Substitutions in a nanobody against a YbaK domain protein

The target is a bacterial YbaK/aminoacyl-tRNA synthetase-associated domain-containing protein.

Target sequence: MSFESVKAHFKQWNREDDVMEFETLTATVEQAADTIGVIPARIAKTLSFRGEGEKAILIVAAGDAKIDNKKFRHTFGFKARMLTPDEVLEQTGHVIGGVCPFGLKNEMDVYLDVSMKRFETLFPACGSPNSAIELTCDELFQYSFAKGWVDVCKGWEEAGFRETVVVNNDRL

Starting nanobody, numbered sequentially along the chain: QVQLVESGGGLVQPRGSLRLSCAASGFTDDIQIISWYRQAPGKEREMVSTIYLDDGYTNYSDSVKGRFTISRDNAKNTVYLHMNSLKPEDTAVYYCNALTWDLAPWGQGTQVTVSS

This is the structural model for those sequences.
């Protein structure tokens, strides 16, 4: 059901066939990393928060990143309060384990965290606990209709990854 | 990971009280929210109450507001649902749920039966 709305969303760019569906779960960062065969940091997880008024906000971040409450408050002007599972389903149309910024039930503000810029491509979920798509940061920005890049996470800089290490594997 | 164990359910008379416990273990530092849900026979699971672990902010469904109180032990890892003025329509299996940054594990549930 929400997987089908994500596929319909990607038809706007003829990318619906690029959505991967797996025989094993990708519902958590660890499951997704194992199933896809990448490091956990390249899994793009989508976190849902109360916004101002009735509108929720989504933050997409690298799998090894955690929200930093001070950075969040500095950026948005209010305290981070995650949506409950029922609120996630009601606001996004997606269940926990499949939450993504694509094929959303309701309009909401989407932000991308700079923790993902370490990597050329990331793997966000596609509305089910066994689906994903591989996107560049630019594609993720375009296809999620993101409002901007933010710096609201911690724990990813201490993992020891650098842009140059990832670039060396794919470029000079 | 995080594991949740509910306890404290049982048979109680109308207008009686019960306290449910949700004990969390494992990697609990990532838990942001603990919620109580309930599911009566033939009904969908519904939210009862939620507590945010960073500052203790709480929410309640309209059906329990004023009768139920969610609280947290300051030693943490345990959240309580204090249920007062119980009614037959409160009969259900009660589940706790922990929401982390990327997981939403559930407990196994504890039965509450309010005899009419």
């Amino acid at each position: 059901m929400s997987f089908e709305s994500v596929k319909a969303h990607f038809k706007q760019w003829n990318r619906e066939d690029d959505v991967m569906e797996f025989e094993t779960l990708t519902a958590t960062v660890e499951q997704a990393a194992d199933t896809i065969g990448v490091i956990p940091a390249r899994i793009a997880k989508t976190l849902s928060f109360r916004g101002e008024g009735e509108k929720a906000i989504l933050i997409v971040a690298a799998g090894d990143a955690k929200i930093d409450n001070k950075k969040f408050r500095h950026t948005f002007g209010f305290k981070a309060r995650m949506l409950t599972p029922d609120e996630v389903l009601e606001q996004t149309g997606h269940v926990i384990g499949g939450v993504c910024p694509f094929g959303l039930k309701n309009e909401m503000d989407v932000y991308l965290d700079v923790s993902m810029k370490r990597f050329e491509t990331l793997f966000p979920a596609c509305g089910s606990p066994n689906s994903a798509i591989e996107l560049t940061c630019d594609e993720l920005f375009q296809y999620s209709f993101a409002k901007g890049w933010v710096d609201v996470c911690k724990g990813w800089e201490e993992a020891g990854f650098r842009e140059t290490v990832v670039v060396n594997n794919d470029r000079l | 990971q995080v594991q949740l164990v509910e306890s404290g359910g049982g048979l109680v008379q109308p207008r009686g009280s019960l306290r449910l416990s949700c004990a969390a273990s494992g990697f609990t530092d990532d838990i942001q929210i603990i919620s109580w849900y309930r599911q009566a026979p033939g009904k969908e699971r519904e939210m009862v109450s939620t507590i945010y672990l960073d500052d203790g902010y709480t929410n309640y469904s309209d059906s329990v507001k004023g009768r139920f109180t969610i609280s947290r032990d300051n030693a943490k890892n345990t959240v309580y649902l204090h249920m007062n003025s119980l009614k037959p329509e409160d009969t259900a299996v009660y589940y706790c749920n922990a929401l982390t940054w990327d997981l939403a594990p559930w407990g196994q549930g504890t039965q509450v039966t309010v005899s009419s």

All structures and outcomes here come from computation, not from experiment.

Step 1 makes Tyr52Gly in the binder's CDR2. The tyrosine lies against target Arg81 and hydrogen bonds to target Arg50 and the Met82 backbone. The substitution is predicted to be very harmful. No reliable bound pose emerges, probably because glycine supplies neither the ring nor its hydroxyl.

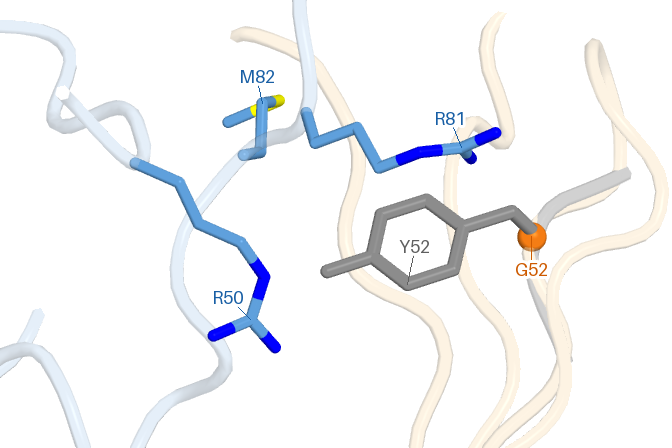
Tyr52Gly laid onto the earlier pose, with the old side chain gray, the new residue orange, and target Arg50, Arg81 and Met82 blue. Only one of the repeated predictions is pictured each time, with dashes for its possible hydrogen bonds; the description keeps to bonds found in a majority of the models.

Step 2, again from the starting design, is Gln32Pro/Tyr52Leu. Gln32 in CDR1 rests on target Met82, while Tyr52 engages target Arg50, Arg81 and Met82. The pair is expected to hurt badly. The binder cannot be placed with confidence; a proline-distorted loop, the missing tyrosine or both could be responsible.

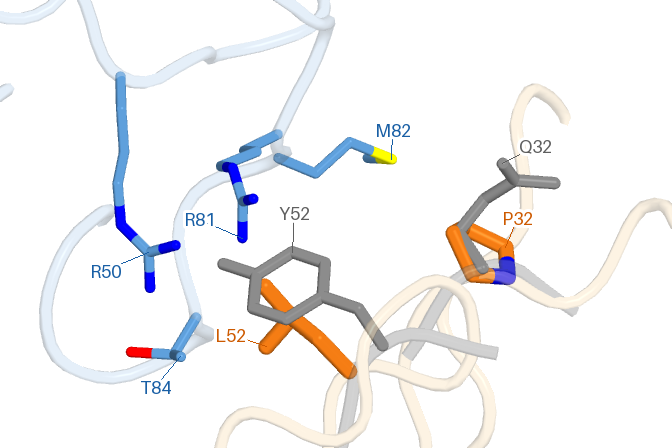
Gln32Pro/Tyr52Leu with target Arg50, Arg81, Met82 and Thr84.

Step 3 tries Tyr57Phe in CDR2, where the tyrosine leans on target Arg81. It is predicted to be harmless but no improvement, and is not kept. Phenylalanine makes the same contact, suggesting that this hydroxyl adds little.

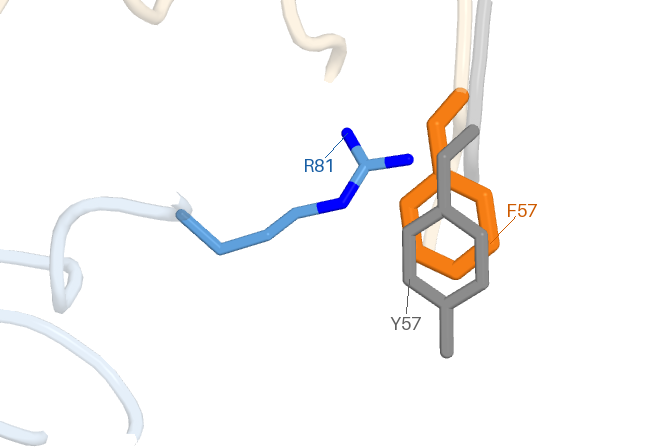
Tyr57Phe with target Arg81.

Step 4 combines Asp30Tyr/Thr100Leu. Asp30 in CDR1 packs against target Lys66 and forms a salt bridge with it, while Thr100 in CDR3 only grazes target Met82. The result is computed to be unfavorable. Tyr30 finds no stable partner, and Leu100 stays peripheral. Binder Asp102 gains contacts with target Thr28 and Val29, but binder Trp101 leaves target Phe49. The lost salt bridge is a plausible cause, though this step does not isolate it.

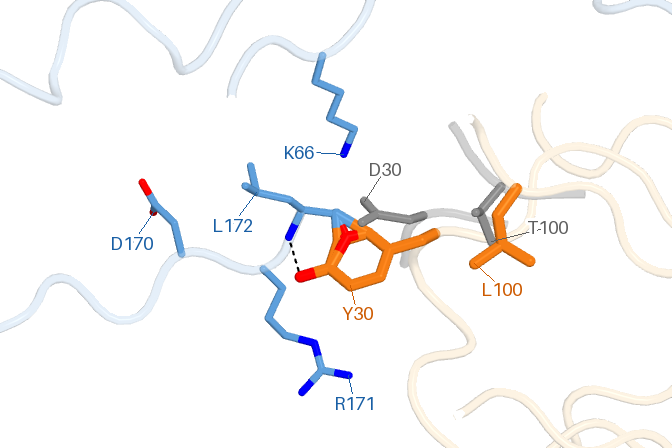
Asp30Tyr/Thr100Leu with target Lys66, Asp170, Arg171 and Leu172.

Step 5 is Phe27Leu, at a CDR1 position with no lasting target contact. Predicted binding is essentially unchanged, and the starting design remains the running best. Leucine also stays clear of the target, which likely explains the tolerance.

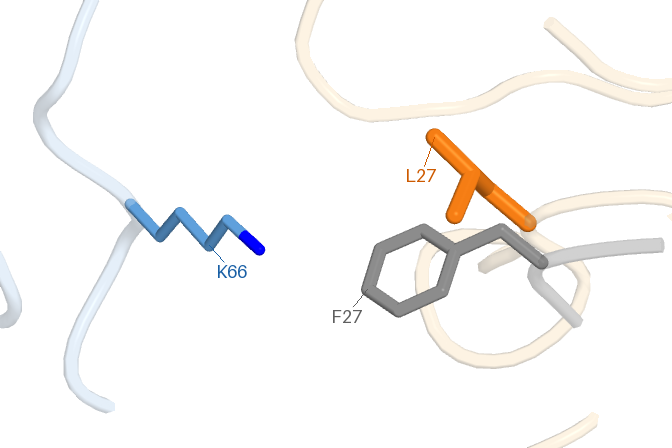
Phe27Leu with target Lys66.

Step 6 introduces Tyr57Asp, replacing the ring that lies on target Arg81. This is predicted to boost binding and becomes the running best. Asp57 forms a salt bridge with Arg81, and binder Asp54 now pairs with that arginine too. Its positive charge appears better served by a carboxylate at position 57 than by either aromatic ring.

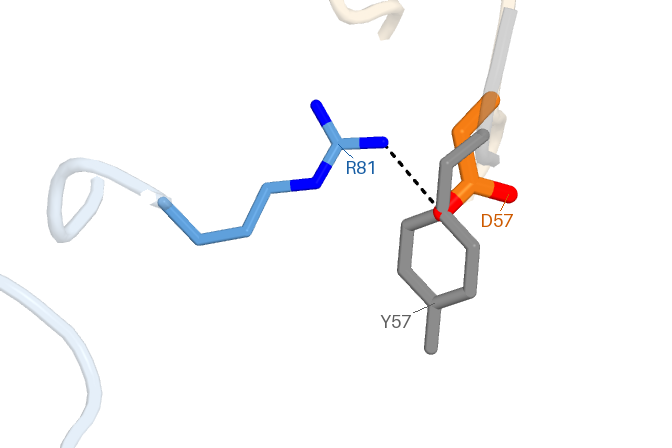
Tyr57Asp with target Arg81.

Step 7 makes Asp54Ala on the design carrying Asp57. Asp54 in CDR2 bridges to both Lys79 and Arg81 of the target. The substitution is expected to hurt. Alanine holds no steady contact, consistent with the lost acid having helped secure CDR2 on this basic patch.

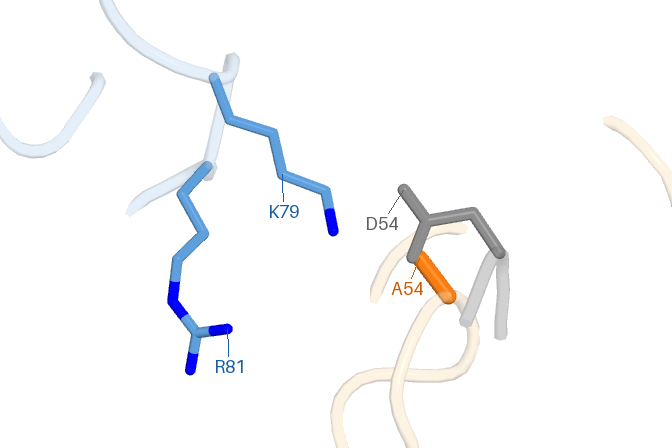
Asp54Ala with target Lys79 and Arg81.

Step 8 tests Tyr52Leu alone. In the running best, the tyrosine contacts target Arg81 and hydrogen bonds to the target's Met82 backbone. The change is predicted to diminish binding sharply. Leucine touches target Arg81 and Thr84 but makes no hydrogen bond, and binder Asp54 loses its bridge to Arg81. Aliphatic packing seems a poor replacement for a flat ring with a polar tip.

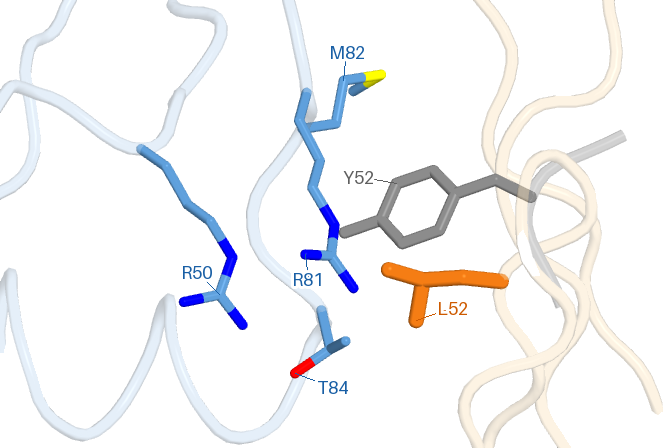
Tyr52Leu with target Arg50, Arg81, Met82 and Thr84.

Step 9 moves to CDR3 with Asp102Tyr, where the aspartate sits against target Val29. It is computed to be strongly unfavorable. With no trustworthy pose to inspect, added bulk and lost charge both remain possible causes.

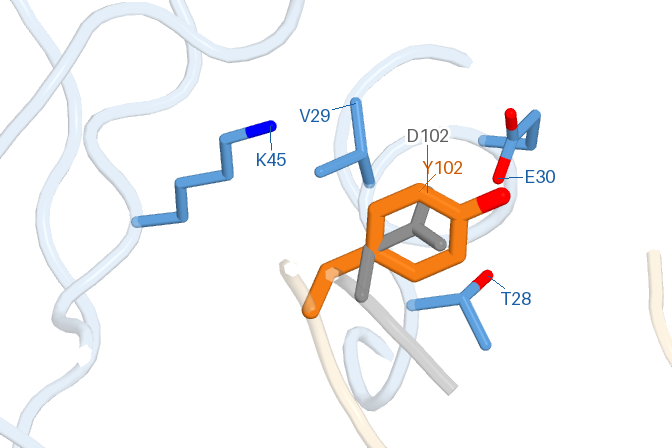
Asp102Tyr with target Thr28, Val29, Glu30 and Lys45.

Step 10 pairs Tyr52Phe/Thr100Glu. Tyr52 meets target Arg81 and bonds to the backbone of target Met82, a residue that Thr100 merely brushes. Together they are predicted to be harmful. Phe52 lies on target Arg81 and Thr84 without the hydrogen bond, and Glu100 remains marginal. Binder Ile33 loses target Thr84, although binder Met47 and Asp102 gain contacts. The missing hydroxyl would fit the earlier results at position 52, but the added charge may also contribute.

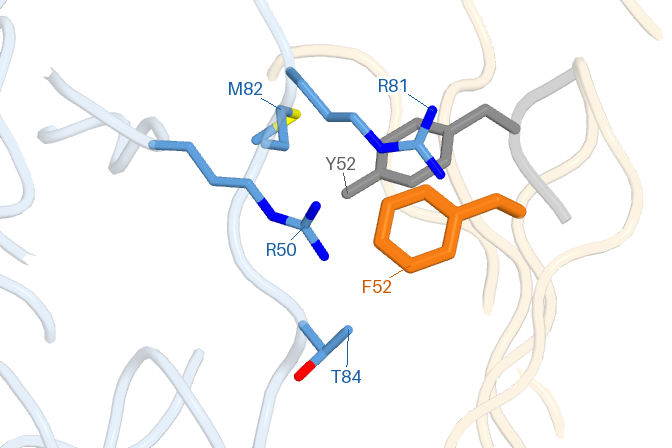
Tyr52Phe with target Arg50, Arg81, Met82 and Thr84.

Step 11 is Asp102Val, exchanging the acid beside target Val29 for a small branched side chain. This is expected to hurt severely. Valine contacts target Thr28 instead. Since it is close to aspartate in size, the missing carboxylate looks a likelier cause than bulk.

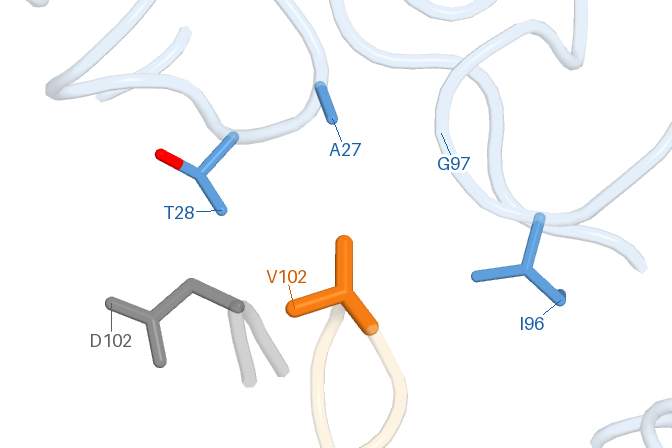
Asp102Val, with the old binder laid onto the new pose, and target Ala27, Thr28, Ile96 and Gly97.

Step 12 makes Asp30Leu/Asp57Ser, at the acids paired with target Lys66 and Arg81, respectively. The combination is predicted to diminish binding greatly. Leu30 still touches Lys66 and Ser57 hydrogen bonds to Arg81, but both salt bridges disappear, as does the contact of binder Ile33 with target Thr84. Neutral contacts apparently cannot stand in for the charge pairs, though each substitution's share is unknown.

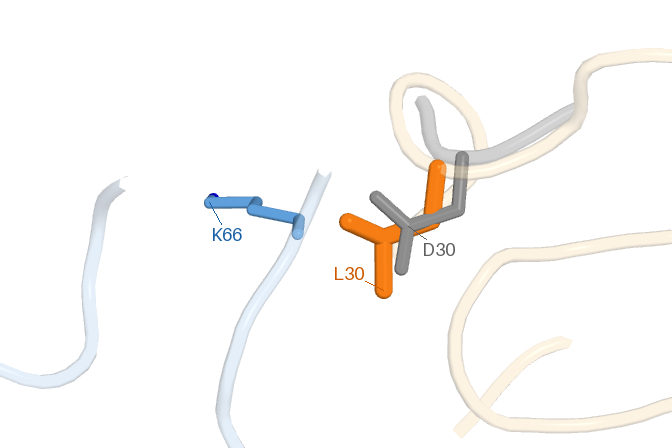
Asp30Leu with target Lys66.

Step 13 takes Asp30Tyr by itself, replacing the salt-bridge partner of target Lys66. It is computed to be unfavorable. Tyrosine keeps the packing against the lysine but cannot match its charge, which points to the acid as the useful feature here.

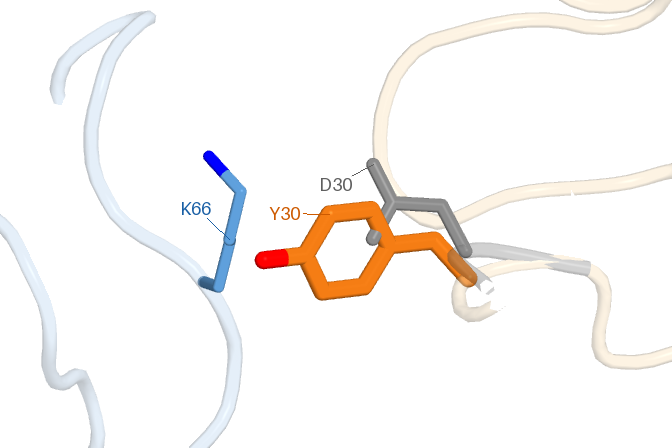
Asp30Tyr with target Lys66.

Step 14 combines Asp55Thr/Leu99Phe. Asp55 in CDR2 forms a salt bridge with target Arg81, and Leu99 in CDR3 rests on target Met82. The pair is predicted to be very harmful. Phe99 spreads across target Met82, Leu83, Pro85, Val88 and Ile96, yet Thr55 scarcely reaches the basic patch and binder Asp54 loses its bridge to Arg81. Lost charge pairing may outweigh the broader packing, or the ring itself may crowd the site.

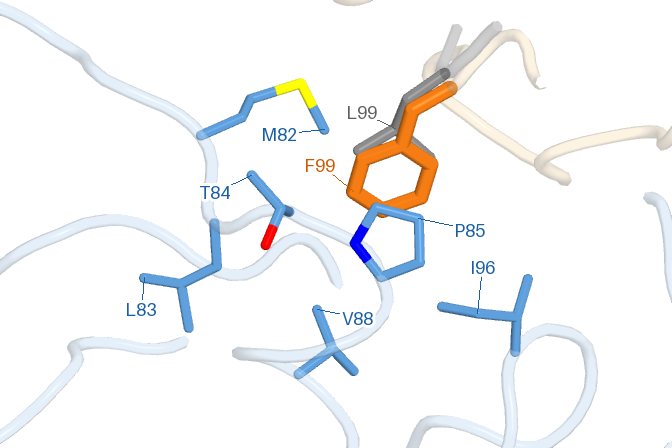
Leu99Phe with target Met82, Leu83, Thr84, Pro85, Val88 and Ile96.

Step 15 is Ile33Val/Thr50Arg. Ile33 in CDR1 contacts target Met82 and Thr84, and Thr50 in CDR2 lightly touches the same threonine. The outcome is computed to be highly unfavorable. The binder's new Arg50 sits near the target's own Arg50, the pose shifts, and Val33 has no steady contact. New hydrogen bonds form elsewhere, but binder Tyr52 and Asp54 lose their bonds to target Met82 and Lys79, respectively. Charge repulsion is a likely contributor, possibly alongside reduced packing at position 33.

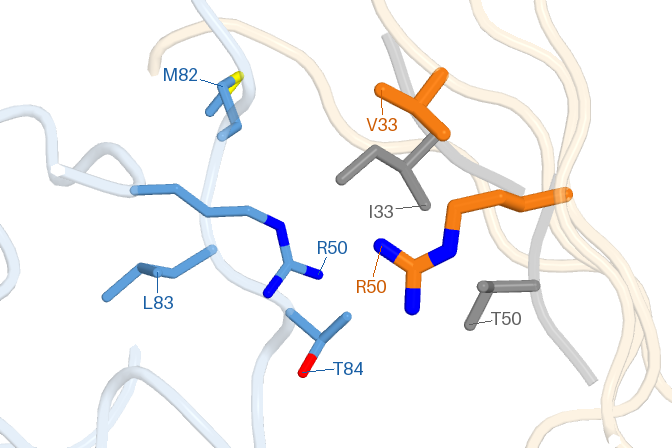
Ile33Val/Thr50Arg with target Arg50, Met82, Leu83 and Thr84.

Step 16 places Asp102Leu at the CDR3 contact with target Val29. It is expected to hurt a great deal. Leucine preserves that contact and binder Leu103 gains target Ile96, so the packing does not explain the result. Tyrosine, valine and leucine all lack the carboxylate, suggesting that this group is what matters.

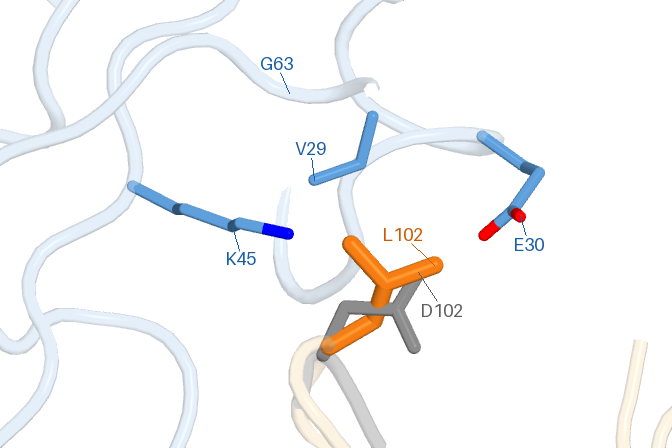
Asp102Leu with target Val29, Glu30, Lys45 and Gly63.

Step 17 makes Leu103Gly, removing a CDR3 side chain that lies against target Thr28. The substitution is predicted to be helpful and joins Asp57 in the running best. Glycine hardly meets Thr28, but neighboring binder Asp102 gains a backbone-to-backbone hydrogen bond with target Val29. A smaller, more flexible residue may let the loop settle against the target's main chain.

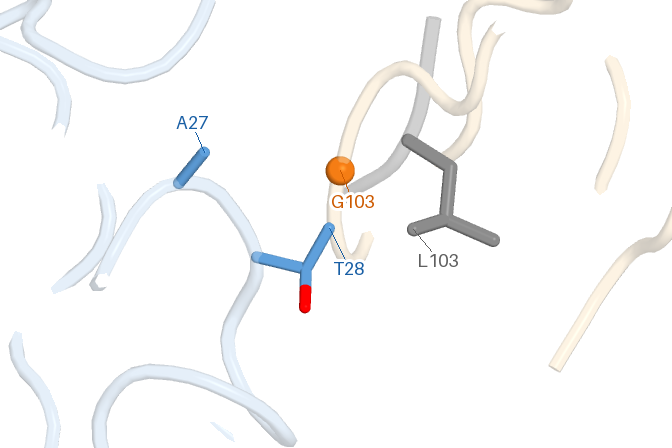
Leu103Gly with target Ala27 and Thr28.

Step 18 tries Leu99Val/Trp101Phe in CDR3. Leu99 touches target Met82 and Ile96. Trp101 lies among target Leu47, Phe49, Lys66, Ile67 and Met82, and its backbone hydrogen bonds to target Lys45. The pair is expected to help, and both are carried forward. Val99 contacts target Met82 and Pro85, while Phe101 keeps the tryptophan's partners except Leu47 and Phe49. Binder Tyr37 replaces binder Met47 against target Asp86, and binder Asp55 gains a bridge to target Lys79, although binder Tyr52 gives up its bond to Met82 and its contact with target Thr84. The smaller side chains may seat the binder better, but neither can be credited alone.

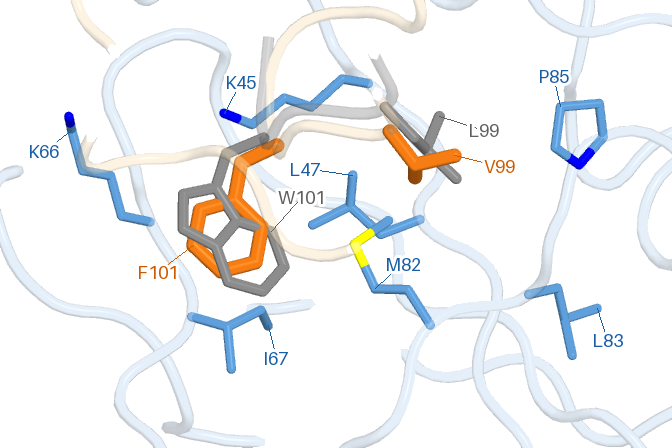
Leu99Val/Trp101Phe with target Lys45, Leu47, Lys66, Ile67, Met82, Leu83 and Pro85.

The overall best design carries Tyr57Asp/Leu99Val/Trp101Phe/Leu103Gly. It has a confidently modelled interface and is computed to be far more favorable than the start.

Final sequence: QVQLVESGGGLVQPRGSLRLSCAASGFTDDIQIISWYRQAPGKEREMVSTIYLDDGDTNYSDSVKGRFTISRDNAKNTVYLHMNSLKPEDTAVYYCNAVTFDGAPWGQGTQVTVSS

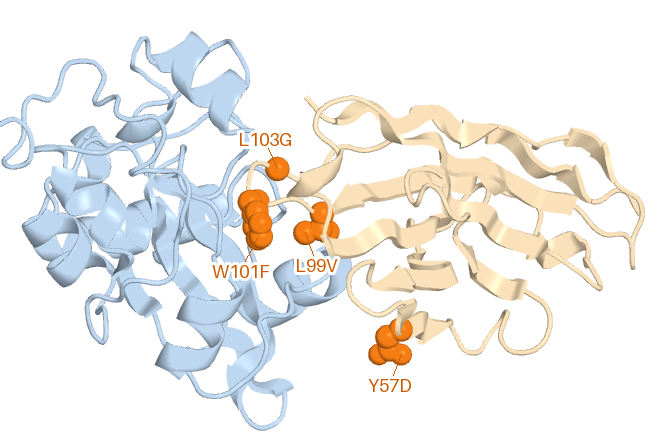
The whole final complex, with the target pale blue, the binder pale orange and the side chains that differ from the start as orange spheres.

The predictions favor a binder that meets this target's basic residues with acids. In the final model, binder Asp30 pairs with target Lys66, Asp54 and Asp55 with target Lys79 and Arg81, and Asp57 with target Arg81. Binder Asp102 forms a salt bridge with target Lys45, which may explain why its replacements fare so poorly. Position 52 favors tyrosine, here lying on target Arg81 and hydrogen bonding to target Arg50.

Around target Met82, the predictions favor moderate hydrophobic packing from binder Ile33 and the Val99/Phe101 pair, with framework Tyr37 and Trp106 resting on target Pro85. Glycine is preferred over leucine at binder position 103, next to the backbone bond with target Val29. The predictions argue against neutralizing the interface acids or replacing Tyr52 and, less certainly, against a bulky ring at binder position 99 or a positive charge facing target Arg50.